# A minibinder against a Desulfobacula STAS domain

The binder covers a mixed surface on a STAS domain-containing protein from Desulfobacula sp. Loops present threonine, histidine, lysine, proline and leucine side chains, while neighboring helices offer a hydrophobic patch bordered by acidic residues.

Target sequence: MEPSVSIKDITIKNINGKTVLGPVTSLTHKNCEQLERFFKNLLTKGVVDIVIDMKSVPLLDSCALELLVEMKNQLKKKGSDLIISDMNDVCTDILVCVKLINEFKIISTKKSRL

The starting design is a helical minibinder of 83 residues: SILERLIEALEENPGSPGALYALMLDFARENNIKDPDEVQKSVMKEIEKYVKDEEAKEKILSLLQSKKFLEQFREYFRRLLEQ

Predicted complex (target, then binder):
């Protein structure tokens, strides 16, 4: 069976030798399976330099948090680490509140302070 | 579990909206609720039952009743249902 998936989309880009996965809406139980599928496919191809671009992600749920932790653990097993970029204040607050903020390598692509 | 951490985070940081938004989305999924106003009412009942720290409880309930908070939650939930 080949189910037709109506994608509300996760972008994939190569930038400076890194593979960048960019969810375009909240990362929740509705799309975590798709993100996980892209991630696992990258691992089977030997890709370990992976960034999750969060600039278009307004909110996370518990499924998303569990997936991010699992992706980090899998990359650590391969001698790499997960990079998360451009989280908004709401998502950052969630990570701080659940005491996961220090578990991730979080970067900013330099935003104005306005 | 991460869900348990969200519940604990609410008790420790009752004025922080992020954890409350995430909990409301999780609650709606687990109870198959499609109406954000029903989610809000049901979560208030759960907060009344299960949060023991009275000061934390009052802050969480106040946030749940905030117009600005609910408008933002309705937008998150509307977009979630469009997926």
């Amino acid at each position: 069976m080949e189910p037709s998936v109506s994608i509300k989309d996760i972008t994939i880009k190569n930038i400076n030798g890194k593979t960048v996965l960019g969810p375009v809406t909240s990362l929740t139980h509705k799309n975590c399976e798709q993100l996980e599928r892209f991630f696992k496919n990258l691992l089977t191809k030997g890709v370990v330099d992976i960034v999750i671009d969060m600039k278009s992600v307004p909110l996370l749920d518990s499924c998303a948090l569990e997936l991010l932790v699992e992706m980090k653990n899998q990359l650590k097993k391969k001698g790499s680490d997960l990079i998360i970029s451009d989280m908004n204040d709401v998502c950052t607050d969630i990570l701080v509140c659940v005491k996961l903020i220090n578990e991730f390598k979080i970067i900013s692509t330099k935003k104005s302070r306005l | 579990s991460i869900l348990e951490r969200l519940i604990e985070a609410l008790e420790e940081n009752p004025g922080s909206p992020g954890a409350l938004y995430a909990l409301m989305l999780d609650f709606a999924r687990e109870n198959n609720i499609k109406d954000p106003d029903e989610v809000q009412k049901s979560v208030m009942k759960e907060i009344e039952k299960y949060v023991k720290d009275e000061e934390a409880k009052e802050k969480i309930l106040s946030l749940l009743q905030s117009k600005k908070f609910l408008e933002q939650f309705r937008e998150y939930f509307r977009r979630l249902l469009e997926q």

All structures and outcomes here reflect a computational view of the interface, and none was measured in a laboratory. Each variant carries substitutions in the binder and is compared with the template, the best design up to that point.

## Helix 2 and its surroundings

Tyrosine in place of Arg29, in helix 2, is predicted to improve binding. Both side chains lie against target His29, and an aromatic ring may be a better partner for the imidazole than a flexible, charged chain. Elsewhere, binder Gln83 gains a hydrogen bond to target Thr25. This variant becomes the template.

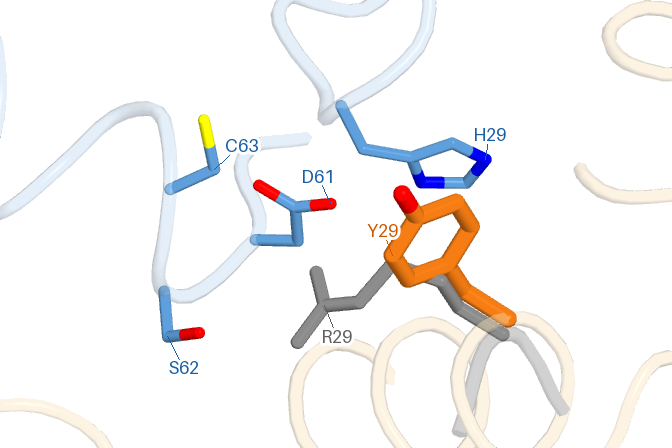
Tyrosine in place of Arg29, with the old side chain gray, the new one orange, and target His29, Asp61, Ser62 and Cys63 blue. Each close-up shows one of several predicted models, with close polar atoms joined by dashes; only those that persist from model to model count as bonds in the text.

With leucine in place of Arg5 and phenylalanine in place of Leu25, predicted affinity decreases sharply. Position 5, in helix 1, still meets target Val98, while the ring in helix 2 keeps target Leu59 and reaches Thr28. Either the lost charge or the added bulk could be responsible, and neither substitution is kept.

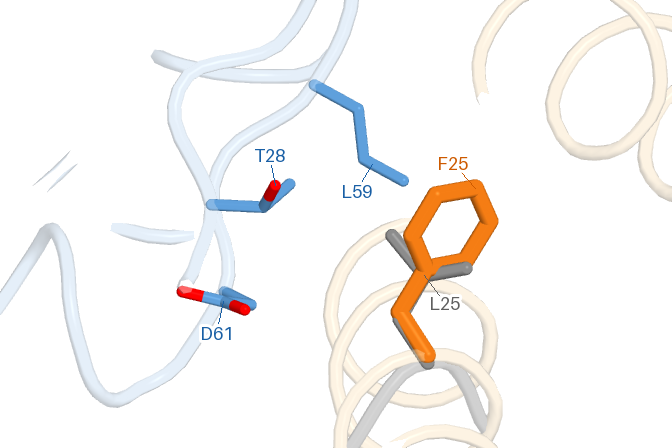
Phenylalanine in place of Leu25, beside target Thr28, Leu59 and Asp61.

Arginine in place of Gly18 is strongly disfavored by the calculation. The glycine backbone hydrogen-bonds to target Asp93, whereas the variant cannot be placed reliably on the target. Helix 2 probably approaches too closely here to admit a long side chain.

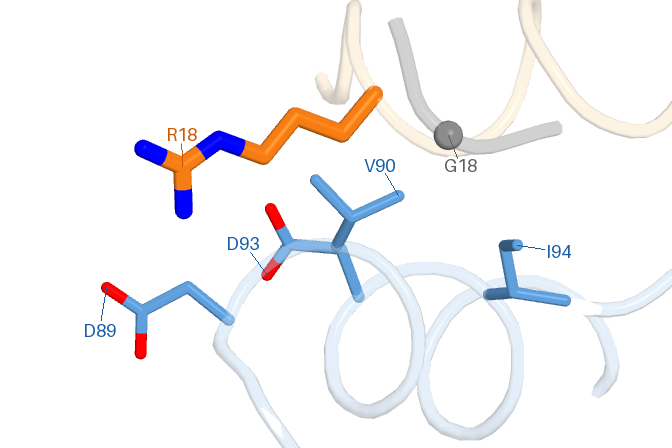
Arginine in place of Gly18, with target Asp89, Val90, Asp93 and Ile94.

Tyrosine in place of Asp26 gives a far poorer predicted binder. Although close to the negative charge of target Asp61, this helix 2 aspartate hydrogen-bonds to both the backbone and side chain of target Ser62. The variant has no dependable binding mode, perhaps because a bulky ring cannot reproduce those bonds.

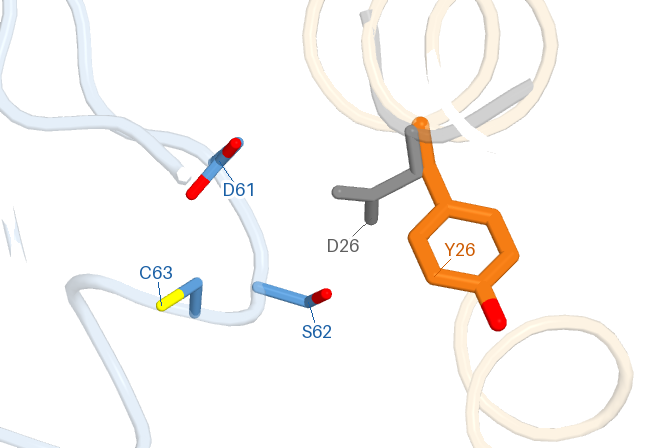
Tyrosine in place of Asp26, laid onto the earlier design's pose beside target Asp61, Ser62 and Cys63.

## The binder's loops

Alanine in place of Ser16, together with leucine in place of Gln83, is predicted to impair binding greatly. Ala16 only grazes target Cys97, and the hydrogen bonds from binder Ser16 and Gly18 to target Asp93 disappear. Leu83 stays against target Thr25 but cannot keep the side-chain hydrogen bond. Either site could account for the loss.

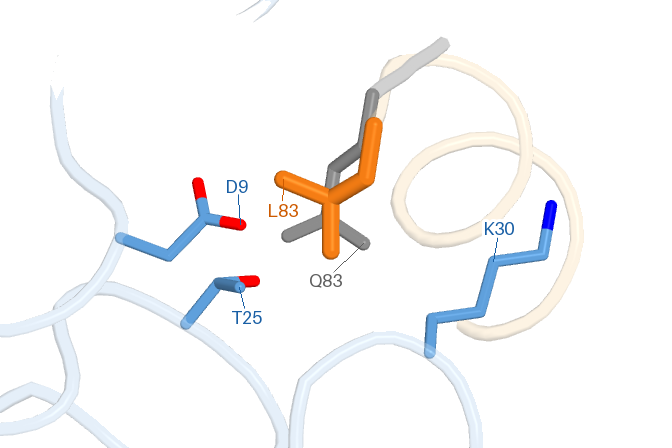
Leucine in place of Gln83, with target Asp9, Thr25 and Lys30.

Methionine in place of Ser16, on its own, is predicted to be deleterious. It rests against target Asp93 and Cys97, but the serine's hydrogen bond goes, and again that of binder Gly18 goes with it. This suggests that the serine helps align the start of helix 2 on the aspartate.

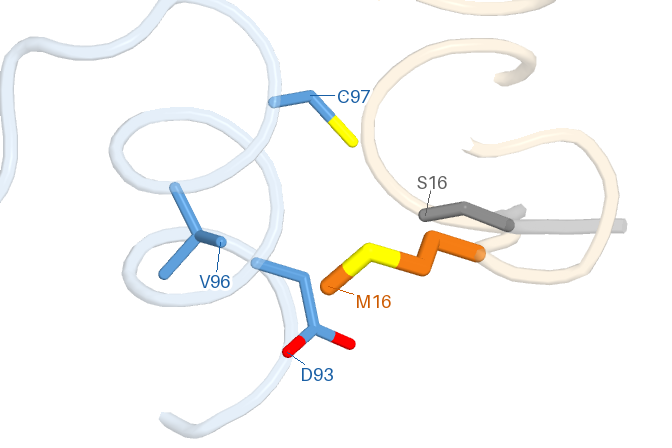
Methionine in place of Ser16, near target Asp93, Val96 and Cys97.

## Along helices 1 and 2

Lysine in place of Ala22 causes a large decrease in predicted affinity. The alanine sits just within reach of target Leu60, Asp61 and Ile94, and with lysine no convincing complex emerges. The nearby acid might seem inviting, but there is probably too little room for a long, charged chain.

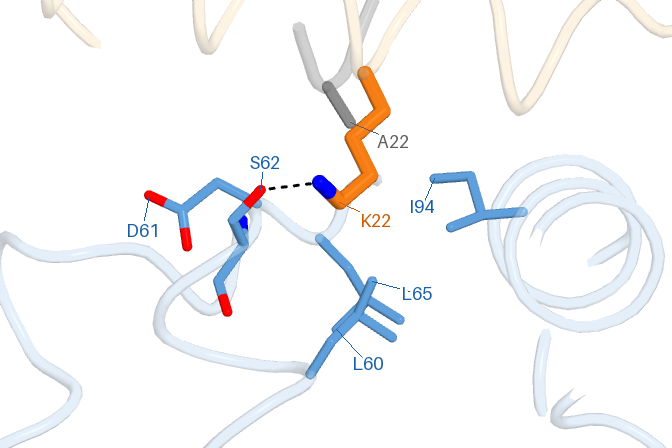
Lysine in place of Ala22, among target Leu60, Asp61, Ser62, Leu65 and Ile94.

Methionine in place of Ile2, paired with isoleucine in place of Leu6, is predicted to be neutral. Met2 retains target Ser62, Leu65 and Glu66 and extends to Leu100. Position 6 keeps target Ser62 but trades Val98 for Leu65. These helix 1 changes may offset each other or may both matter little, and the template stands.

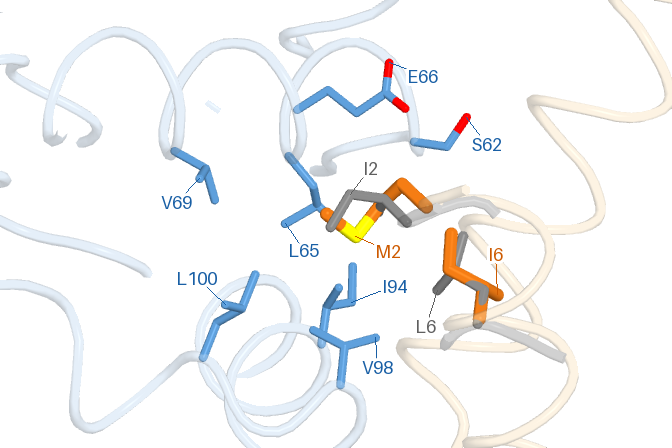
Methionine in place of Ile2 and isoleucine in place of Leu6, with target residues including Ser62, Leu65, Glu66, Val98 and Leu100.

The calculation strongly disfavors histidine in place of Leu25. Like the earlier phenylalanine, it keeps target Leu59 and adds Thr28, and this time binder Leu80 loses contact with that threonine. Both results fit a site that suits an aliphatic side chain better than a ring.

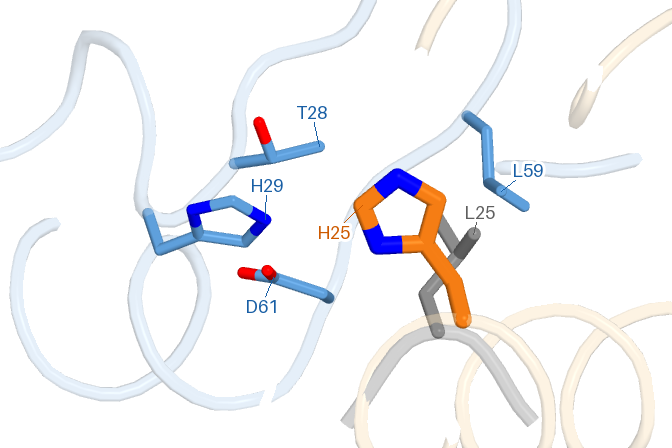
Histidine in place of Leu25, beside target Thr28, His29, Leu59 and Asp61.

Lysine in place of Pro17, at the start of helix 2, yields a better predicted binder and is carried forward. Either residue merely brushes target Asp93, and binder Ala9 loses its contact with target Val98, so packing does not explain the gain. A positive charge near the aspartate may help.

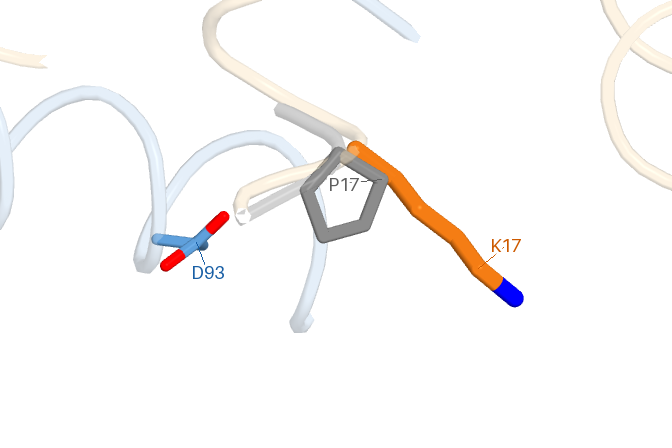
Lysine in place of Pro17, near target Asp93.

## Helices 2 and 5

Predicted affinity decreases with asparagine in place of Tyr29 and phenylalanine in place of Leu81. Asn29 stays against target His29 and adds a hydrogen bond, Phe81 makes fuller contact with target Lys30, and binder Ala19 settles against target Cys97. However, binder Ile2 loses target Leu65 and Glu66, and binder Arg5 loses target Val98. The loosening of helix 1 may outweigh the local gains.

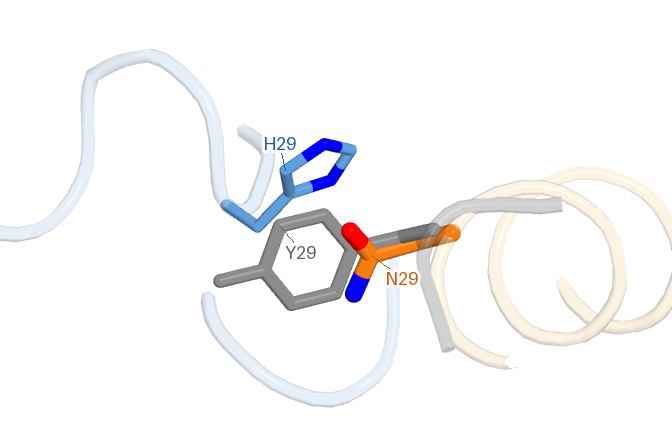
Asparagine in place of Tyr29, beside target His29.

Threonine in place of Asp26 is predicted to be highly deleterious. It removes the like charge near target Asp61 and still hydrogen-bonds to the side chain of target Ser62, but the bond to that serine's backbone is gone. Binder Ile2 and Leu6 also lose target Leu65 and Ser62, respectively. A new contact between binder Ala19 and target Cys97 apparently cannot compensate.

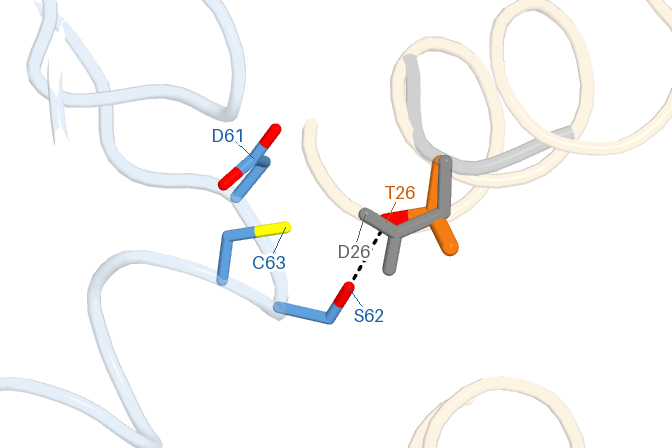
Threonine in place of Asp26, with target Asp61, Ser62 and Cys63.

Phenylalanine in place of Tyr76, in helix 5, makes a much poorer predicted binder. The ring still covers target Pro58 and Leu59, while binder Leu6 loses target Ser62 and binder Ala19 gains target Cys97. The hydroxyl seems to matter, though these contacts do not reveal why.

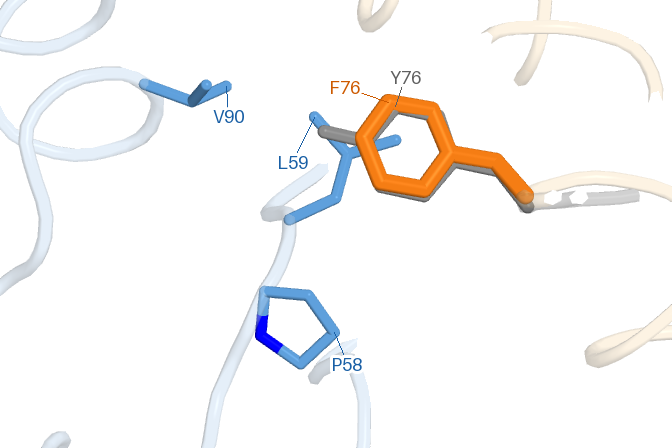
Phenylalanine in place of Tyr76, with target Pro58, Leu59 and Val90.

Asparagine in place of Asp26 is predicted to impair binding severely. Despite its similar shape, the amide leaves the complex without a reliable arrangement. Taken with tyrosine and threonine, this suggests that the carboxylate's hold on target Ser62 is worth more than any repulsion from target Asp61.

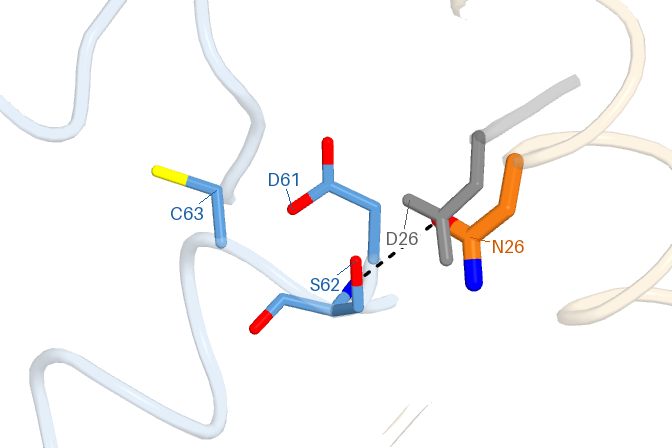
Asparagine in place of Asp26, beside target Asp61, Ser62 and Cys63.

Phenylalanine in place of Leu80, in helix 5, is favored by the calculation and joins the template. It gives up target His29 but keeps Thr28 and Lys30, including the backbone hydrogen bond to the latter. Binder Gln83 exchanges its hydrogen bond to target Thr25 for bonds to Thr28 and the Ser26 backbone, so the benefit may come from a better seated C-terminus.

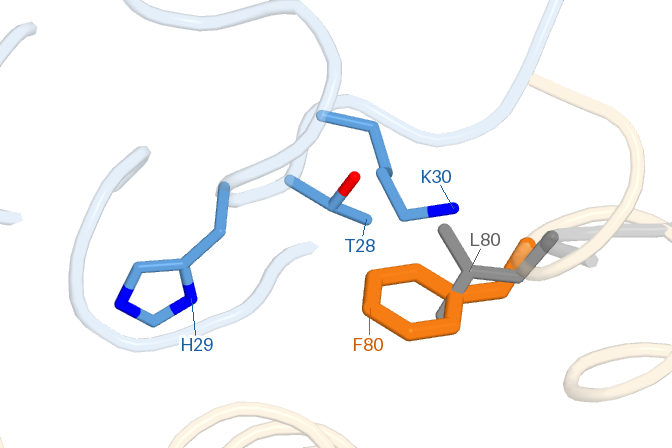
Phenylalanine in place of Leu80, with target Thr28, His29 and Lys30.

## Around the target's hydrophobic patch

With methionine in place of both Ile2 and Leu3, predicted affinity increases, and both substitutions are kept. Met2 again adds target Leu100, which binder Arg5 now also contacts. Position 3 remains peripheral, skimming target Ser62 and no longer Glu66. Better coverage of the target leucine is a plausible cause, but neither methionine is tested alone.

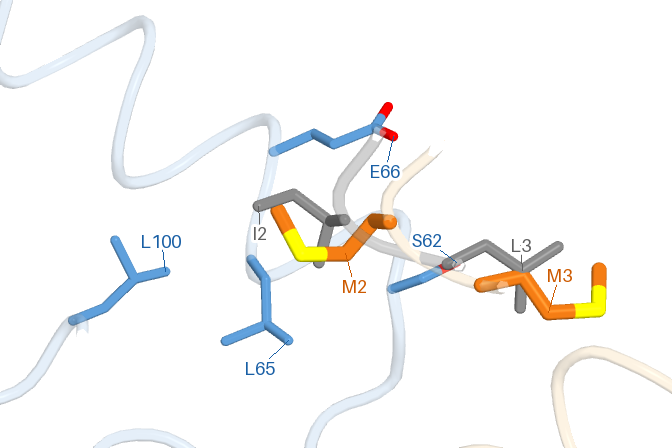
Methionine in place of Ile2 and Leu3, near target Ser62, Leu65, Glu66 and Leu100.

Glutamate in place of Ala19 lowers predicted affinity steeply. The alanine lies lightly against target Asp93, Ile94 and Cys97. Glutamate presses on the latter two, and binder Arg5 and Leu6 both lose target Val98. A carboxylate is probably ill suited to a nonpolar spot beside another acid.

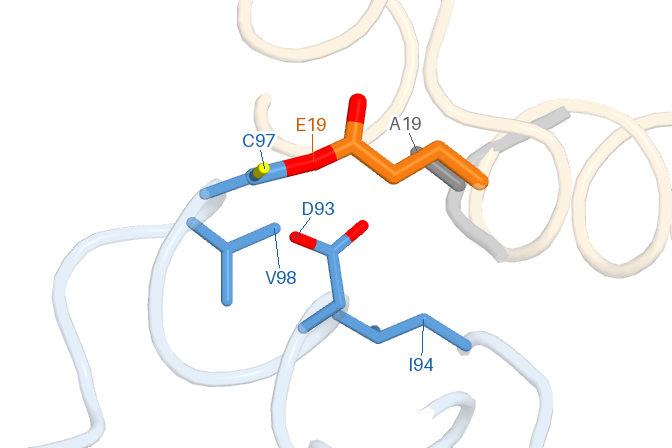
Glutamate in place of Ala19, among target Asp93, Ile94, Cys97 and Val98.

Glycine in place of Ala9, in helix 1, is predicted to be beneficial and enters the template. Alanine contacts target Cys97 and Val98, whereas glycine scarcely reaches the cysteine, which binder Asn13 also loses. In exchange, binder Met2 gains target Val98 and binder Ala19 gains target Cys97. Removing the methyl group may let the surrounding residues settle closer.

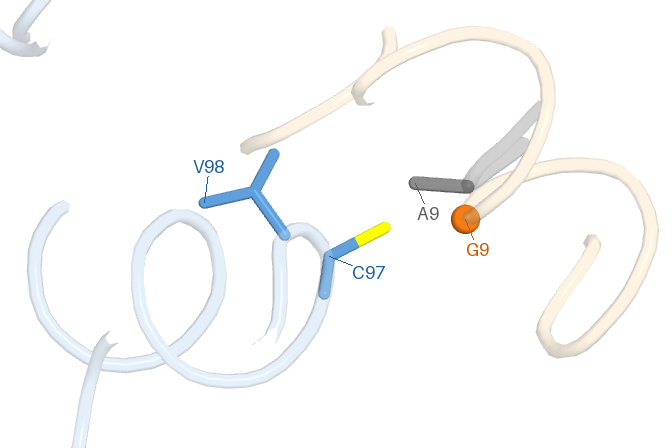
Glycine in place of Ala9, beside target Cys97 and Val98.

Threonine in place of Ser16 leaves predicted affinity about the same and is not adopted. It leans on target Asp93 and Cys97, while the hydrogen bonds from binder positions 16 and 18 to that aspartate are lost. Those bonds thus appear dispensable in this template, perhaps because threonine's compact packing makes up for them.

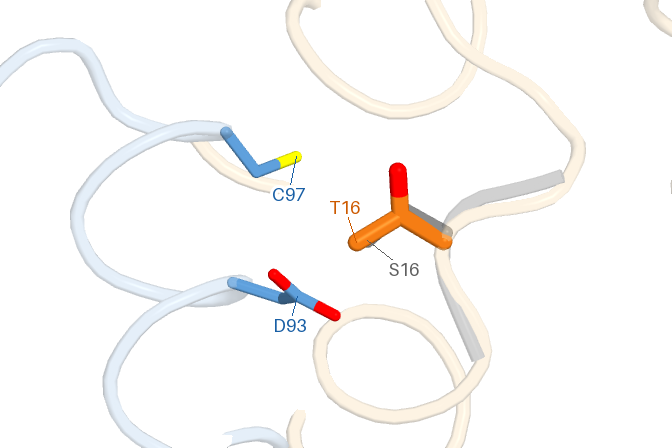
Threonine in place of Ser16, with target Asp93 and Cys97.

## The whole interface

The best design carries Met2, Met3, Gly9, Lys17, Tyr29 and Phe80. It is a far better predicted binder than the starting design, and its interface is modelled with confidence.

Final sequence: SMMERLIEGLEENPGSKGALYALMLDFAYENNIKDPDEVQKSVMKEIEKYVKDEEAKEKILSLLQSKKFLEQFREYFRRFLEQ

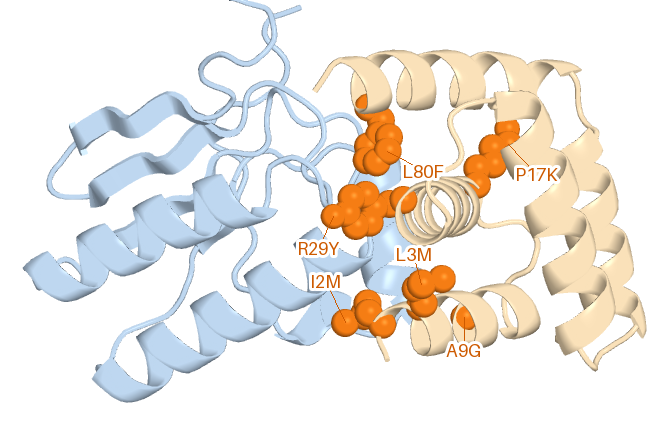
The final complex, with the target pale blue, the binder pale orange and side chains that differ from the start as orange spheres.

The predictions favor a binder whose helix 2 keeps Asp26 hydrogen-bonded to target Ser62, an aliphatic Leu25 on target Leu59, and small residues at positions 18, 19 and 22. Near target Asp93, they prefer lysine to proline at binder position 17 and accept serine or threonine at 16. Against the target's loops they favor aromatic side chains: Tyr29 on target His29, Tyr76 on target Pro58 and Leu59, and Phe80 on target Thr28 and Lys30, with binder Gln83 supplying hydrogen bonds nearby. Helix 1, which covers target Leu65, Val98 and Leu100, fares best with the methionine pair at 2 and 3 and glycine at 9.

The predictions argue against long, charged side chains at binder positions 18, 19 and 22, rings at 25, methionine at 16, replacing Asp26, and removing the Tyr76 hydroxyl. On this surface, neither an added contact nor a conservative substitution guarantees that predicted binding will hold.